Designing a nanobody against a Pseudomonadota protein-tyrosine-phosphatase

A negatively charged aspartate stands out on the largely nonpolar site that this nanobody faces on its target, a protein-tyrosine-phosphatase from Pseudomonadota. All structures and binding outcomes here come from computer prediction, not measurement.

Target sequence: MHTHPSDLLSLAAPAGGLILTPCPGSKELDTENALKQLKAAGASAVITLMPEAEMASNAVTDLPTLCAQNGLQWFHLPIEDDHAPAEDFAASWQAQRVAVHRLLDAGKRIAVHCKGGSGRTGLMAAQILVERGYTKEDALAAVKALRPKALSLAAHQDYLARLPVAA

Starting nanobody: EVQLQESGGGLVQAGGSLRLSCAASGRTSSIKFMGWFRQAPGKEREFVAEIYVSGGRPYYADSVKGRFTISRDNAKNTVYLQMNSLKPEDTAVYYCAADDSLPKRNYYWGQGTQVTVSS

Numbering runs sequentially along each chain, without an antibody scheme. The aspartate is target Asp138, in a helix that continues through Ala142, Ala145 and Leu146. Nearby lie a strand holding Leu9 and Ser10, the loop after it, and another loop spanning Gly133 to Thr135. Each mutant is made from, and compared with, the best design so far, called the incumbent. Mutations are always in the nanobody.

Mutant 1. Arginine in place of Ser54, glycine in place of Arg57, asparagine in place of Tyr59 and arginine in place of Pro103 are together predicted to weaken binding greatly. In the incumbent, Pro103 of CDR3 rests against target Leu9, Ala142, Ala145 and Leu146, while Tyr59 of CDR2 covers target Ala12 and Ala13. The mutant has no reliable placement. A charge on that nonpolar patch may be costly, but no mutation can be singled out.

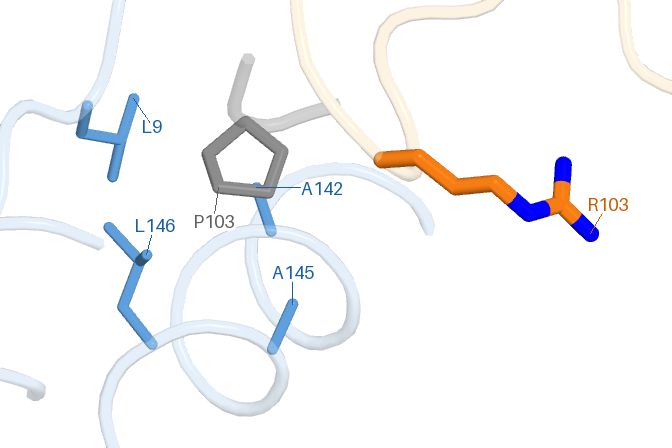
Arginine in place of Pro103, overlaid on the earlier pose near Leu9, Ala142, Ala145 and Leu146, with the old side chain gray, the new one orange and target residues blue. Each close-up shows one of several predicted models, with close polar atoms joined by dashes; the text counts only contacts that most of the models share.

Mutant 2. Glutamate in place of Tyr59 is predicted to weaken binding. The model no longer settles on a bound arrangement. A carboxylate, which prefers water, is probably a poor substitute for a ring lying against target Ala12 and Ala13.

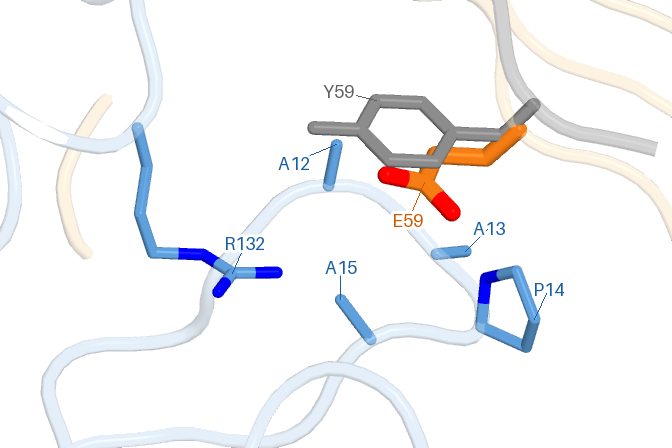
Glutamate in place of Tyr59, near target Ala12, Ala13, Pro14, Ala15 and Arg132.

Mutant 3. With tyrosine in place of Lys32 in CDR1, predicted binding weakens sharply. The lysine forms a salt bridge, a pairing of opposite charges, with target Asp138. Neutral tyrosine cannot do this, which may be why its complex is uncertain.

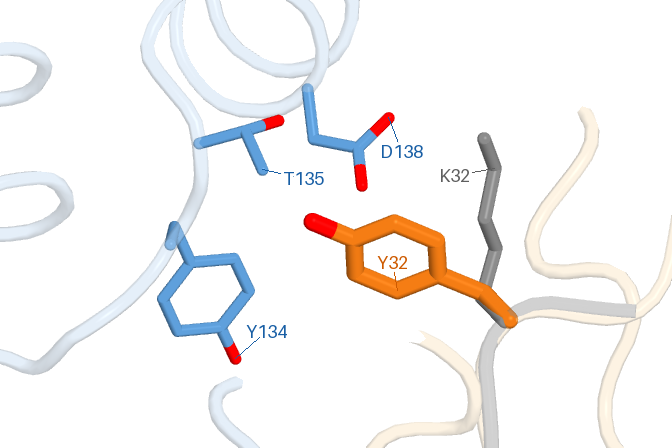
Tyrosine in place of Lys32, overlaid on the earlier pose beside target Tyr134, Thr135 and Asp138.

Mutant 4. Isoleucine in place of Arg57 is predicted to weaken binding severely. This CDR2 arginine has no consistent contact with the target, yet the mutant cannot be positioned reliably. The contacts do not explain the loss.

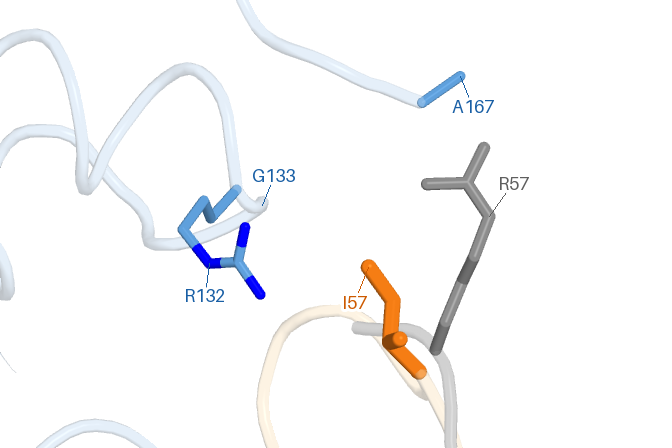
Isoleucine in place of Arg57, overlaid on the earlier pose near target Arg132, Gly133 and Ala167.

Mutant 5. Histidine in place of Lys32, lysine in place of Tyr52, alanine in place of Ser54 and histidine in place of Arg57 bring a large drop in predicted binding. Tyr52 of CDR2 ordinarily lies against target Tyr134 and Asp138, hydrogen bonding to Asp138 and the Thr135 backbone. Both it and the Lys32 salt bridge are removed, and no dependable complex emerges, so the cause cannot be apportioned.

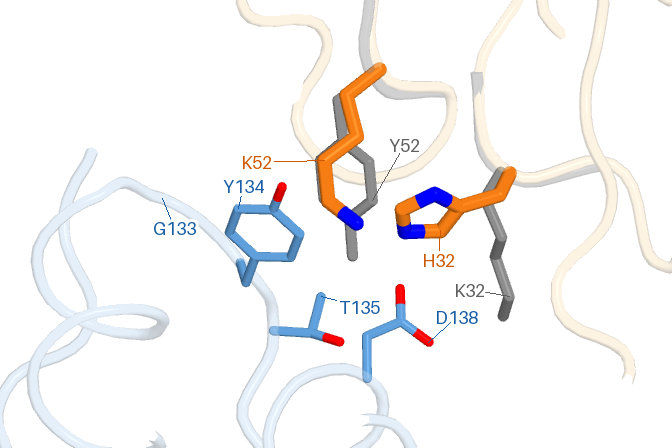
Lysine in place of Tyr52 and histidine in place of Lys32, overlaid on the earlier pose by target Gly133, Tyr134, Thr135 and Asp138.

Mutant 6. Arginine in place of Lys32, with isoleucine in place of Tyr59, is predicted to weaken binding considerably. The pose is again uncertain, although the positive charge facing target Asp138 is kept. Lysine's shape may matter too, or losing the tyrosine ring over target Ala12 and Ala13 may be enough.

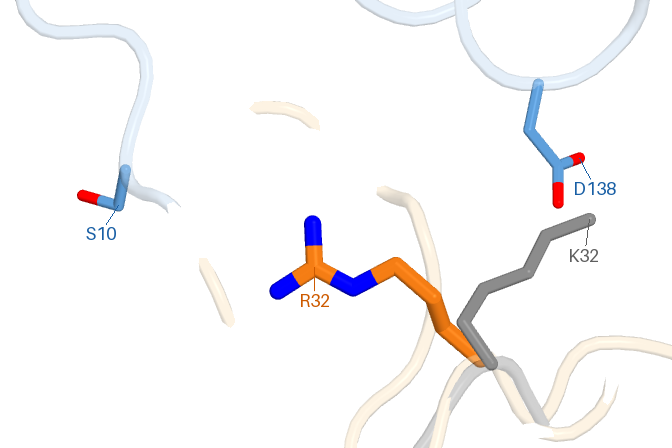
Arginine in place of Lys32, overlaid on the earlier pose near target Ser10 and Asp138.

Mutant 7. Histidine in place of Ser54 leaves predicted binding about the same. The CDR2 serine only grazes target Thr135 and Asp138, whereas histidine rests against Thr135. Meanwhile, nanobody Arg105 loses its hydrogen bond to the target Leu11 backbone. Position 54 seems to have room for a larger residue, but the starting design remains the incumbent.

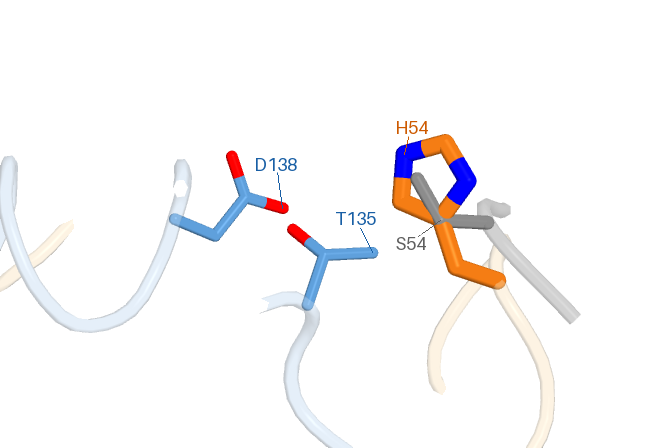
Histidine in place of Ser54, beside target Thr135 and Asp138.

Mutant 8. Glutamine in place of Phe33 and aspartate in place of Arg105 are predicted to weaken binding markedly. Phe33 of CDR1 spans target Ala12 and Tyr134, while Arg105 of CDR3 touches Ser10 and hydrogen bonds to the Leu11 backbone. Glutamine lacks the ring and aspartate the hydrogen-bond donors, so either could account for the unresolved pose.

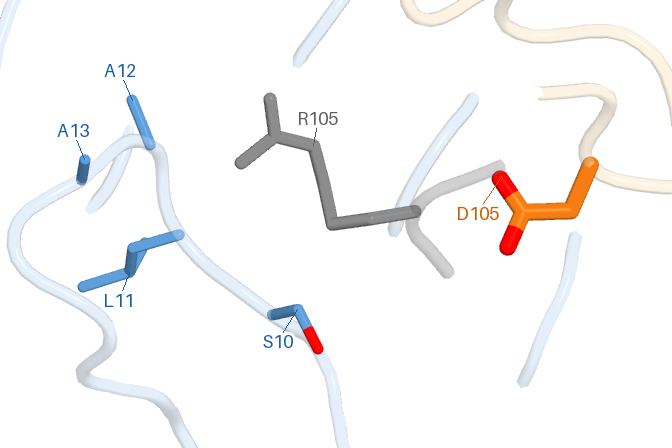
Aspartate in place of Arg105, overlaid on the earlier pose along target Ser10, Leu11, Ala12 and Ala13.

Mutant 9. Threonine in place of Lys32 makes predicted binding much weaker. Short and uncharged, it cannot reproduce the salt bridge to target Asp138, and no trustworthy complex results. Together with mutant 3, this suggests that the starting design relies on that pairing.

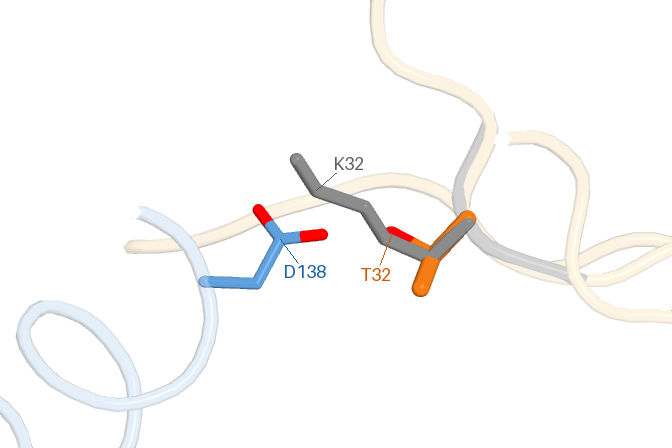
Threonine in place of Lys32, overlaid on the earlier pose near target Asp138.

Mutant 10. Arginine in place of Gly55 is predicted to strengthen binding greatly. Where the CDR2 glycine makes no lasting contact, arginine lies against target Thr135 and hydrogen bonds to the backbones of Gly133 and Ala166. Nanobody Ser54 also gains a hydrogen bond to Asp138, while Lys32 stops packing against that residue. Engaging unused backbone groups probably explains the gain, and this mutant becomes the incumbent.

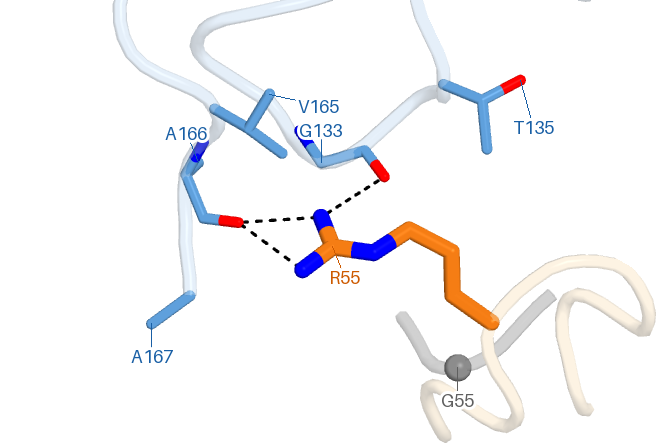
Arginine in place of Gly55, among target Gly133, Thr135, Val165, Ala166 and Ala167.

Mutant 11. Arginine in place of Ser54, asparagine in place of Gly56, isoleucine in place of Pro103 and arginine in place of Lys104 are jointly predicted to strengthen binding. Arg54 trades serine's hydrogen bond for salt bridges to target Glu137 and Asp138. Ile103 keeps the backbone hydrogen bond to Ser10 and covers Leu9, Ala142, Ala145 and Leu146, where the incumbent's proline covers only Ala142 and Leu146. Asn56 and Arg104 make little or no contact. Elsewhere in the nanobody, Tyr52 and Arg57 gain hydrogen bonds to target Thr135 and the Ala167 backbone, respectively, while Lys32 loses its salt bridge, a role Arg54 may take over. No mutation earns sole credit, and all four enter the incumbent.

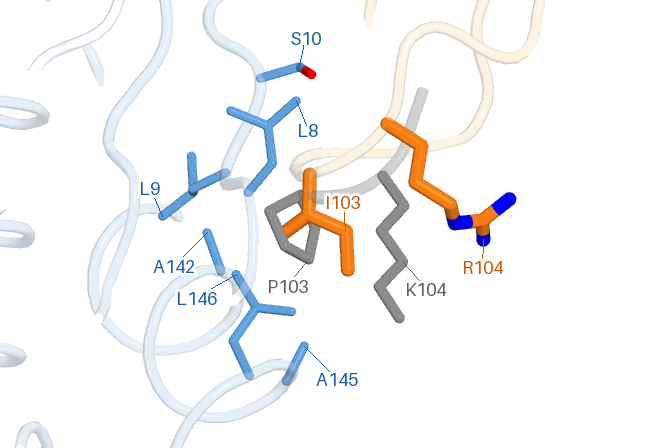
Isoleucine in place of Pro103 and arginine in place of Lys104, near target Leu8, Leu9, Ser10, Ala142, Ala145 and Leu146.

Mutant 12. Histidine in place of Arg104 and phenylalanine in place of Arg105 weaken predicted binding substantially. Arg104 merely brushes target Ser10, but Arg105 lies along Ser10 and Ala12 and bonds to the Leu11 backbone. Phenylalanine's ring cannot donate that hydrogen bond, making it the likelier, though unproven, cause of the uncertain pose.

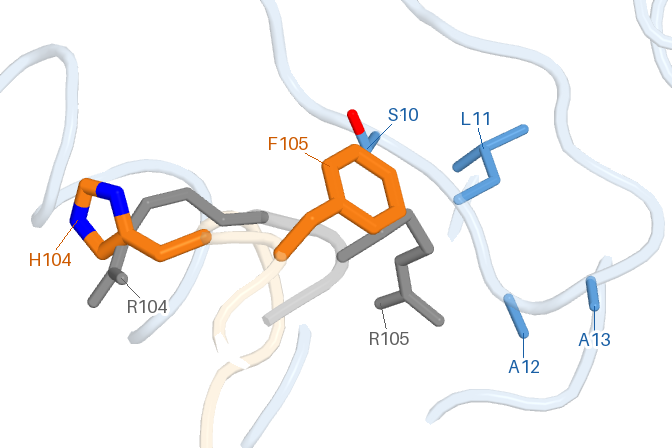
Phenylalanine in place of Arg105 and histidine in place of Arg104, overlaid on the earlier pose along target Ser10, Leu11, Ala12 and Ala13.

Mutant 13. Methionine in place of Phe33 is predicted to weaken binding greatly. Although still hydrophobic, the mutant finds no convincing placement. The surface formed by target Ala12 and Tyr134 seems to prefer a flat, rigid ring to a flexible chain.

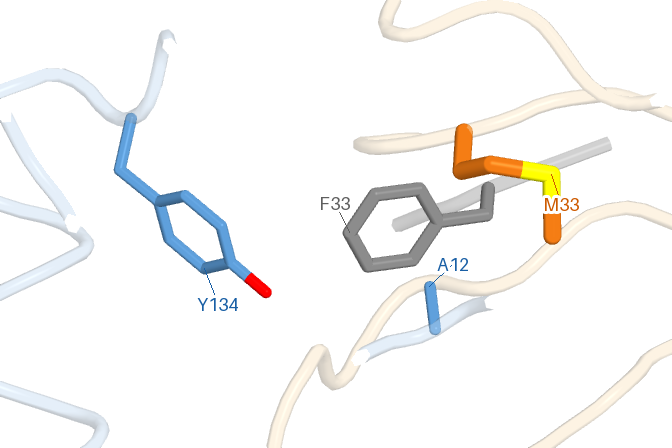
Methionine in place of Phe33, near target Ala12 and Tyr134.

Mutant 14. With tryptophan in place of Tyr52, predicted binding falls steeply. Tyrosine fits against target Gly133, Tyr134 and Asp138, hydrogen bonding to Thr135 and Asp138. Tryptophan is bulkier and has no hydroxyl, so it probably cannot keep that network, and its pose stays unresolved.

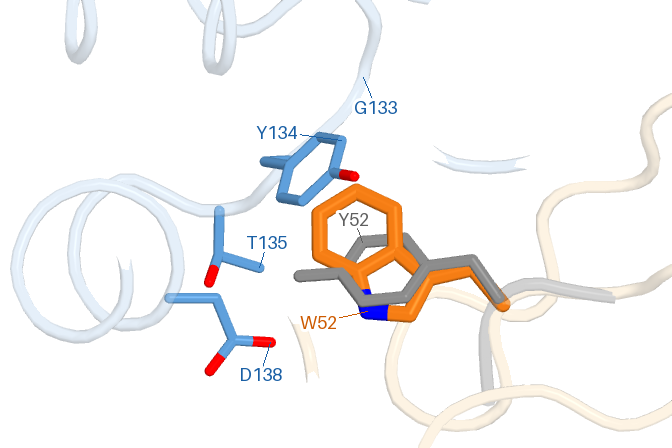
Tryptophan in place of Tyr52, overlaid on the earlier pose among target Gly133, Tyr134, Thr135 and Asp138.

Mutant 15. Asparagine in place of Arg55 and asparagine in place of Asp99 are predicted to strengthen binding. Asn55 keeps the hydrogen bond to the target Gly133 backbone but gives up Thr135 and Ala166. Position 99 in CDR3 makes no consistent target contact either way. Nanobody Arg105 gains a bond to the target Ala15 backbone, while a few CDR2 contacts disappear. The contacts do not clearly explain the gain, though removing a negative charge might help indirectly. Both mutations are kept.

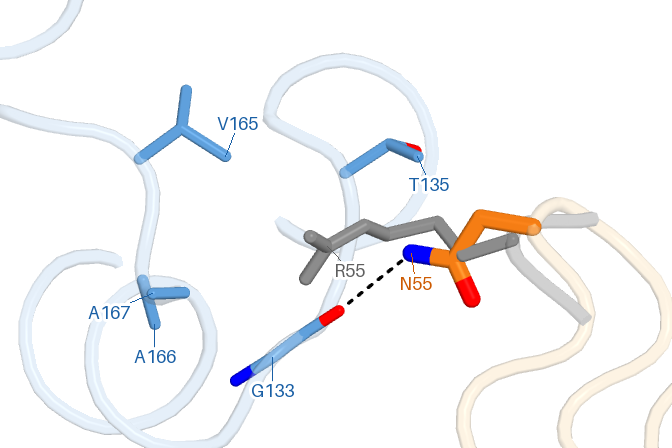
Asparagine in place of Arg55, near target Gly133, Thr135, Val165, Ala166 and Ala167.

Mutant 15 is the best design overall, with a confidently modelled interface and much stronger predicted binding than the start. It carries Arg54, Asn55, Asn56, Asn99, Ile103 and Arg104.

Final nanobody: EVQLQESGGGLVQAGGSLRLSCAASGRTSSIKFMGWFRQAPGKEREFVAEIYVRNNRPYYADSVKGRFTISRDNAKNTVYLQMNSLKPEDTAVYYCAANDSLIRRNYYWGQGTQVTVSS

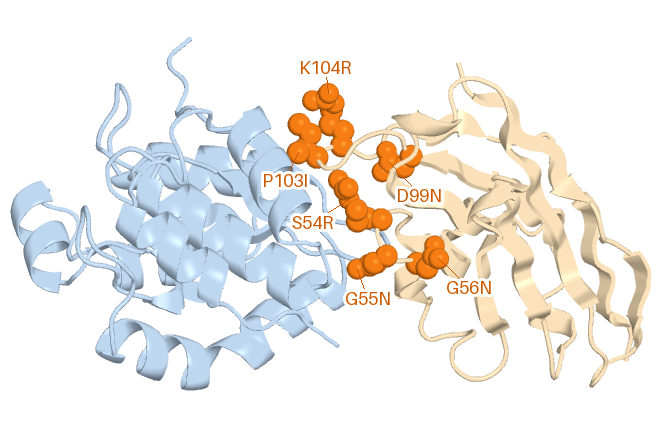
The final complex, with the target pale blue, the nanobody pale orange and side chains that differ from the start as orange spheres.

Against this target, the predictions favor a positive partner for Asp138, supplied first by nanobody Lys32 and finally by Arg54, alongside tyrosine at position 52. They favor phenylalanine at 33 against target Ala12 and Tyr134, and nonpolar residues at 102 and 103 along the helix, with the backbone of 103 bonded to target Ser10. Exposed target backbone appears to suit hydrogen-bonding side chains: asparagine or arginine at 55 for Gly133, Arg57 for Ala167, Tyr59 for Arg132, and Arg105 for Leu11, Ala15 and Gly16. The predictions argue against methionine at 33, tryptophan at 52, isoleucine at 57, glutamate at 59, and neutralizing Lys32 while it provides the only salt bridge to Asp138. Charging position 103 and replacing Arg105 also look risky, though both are tested only in combination.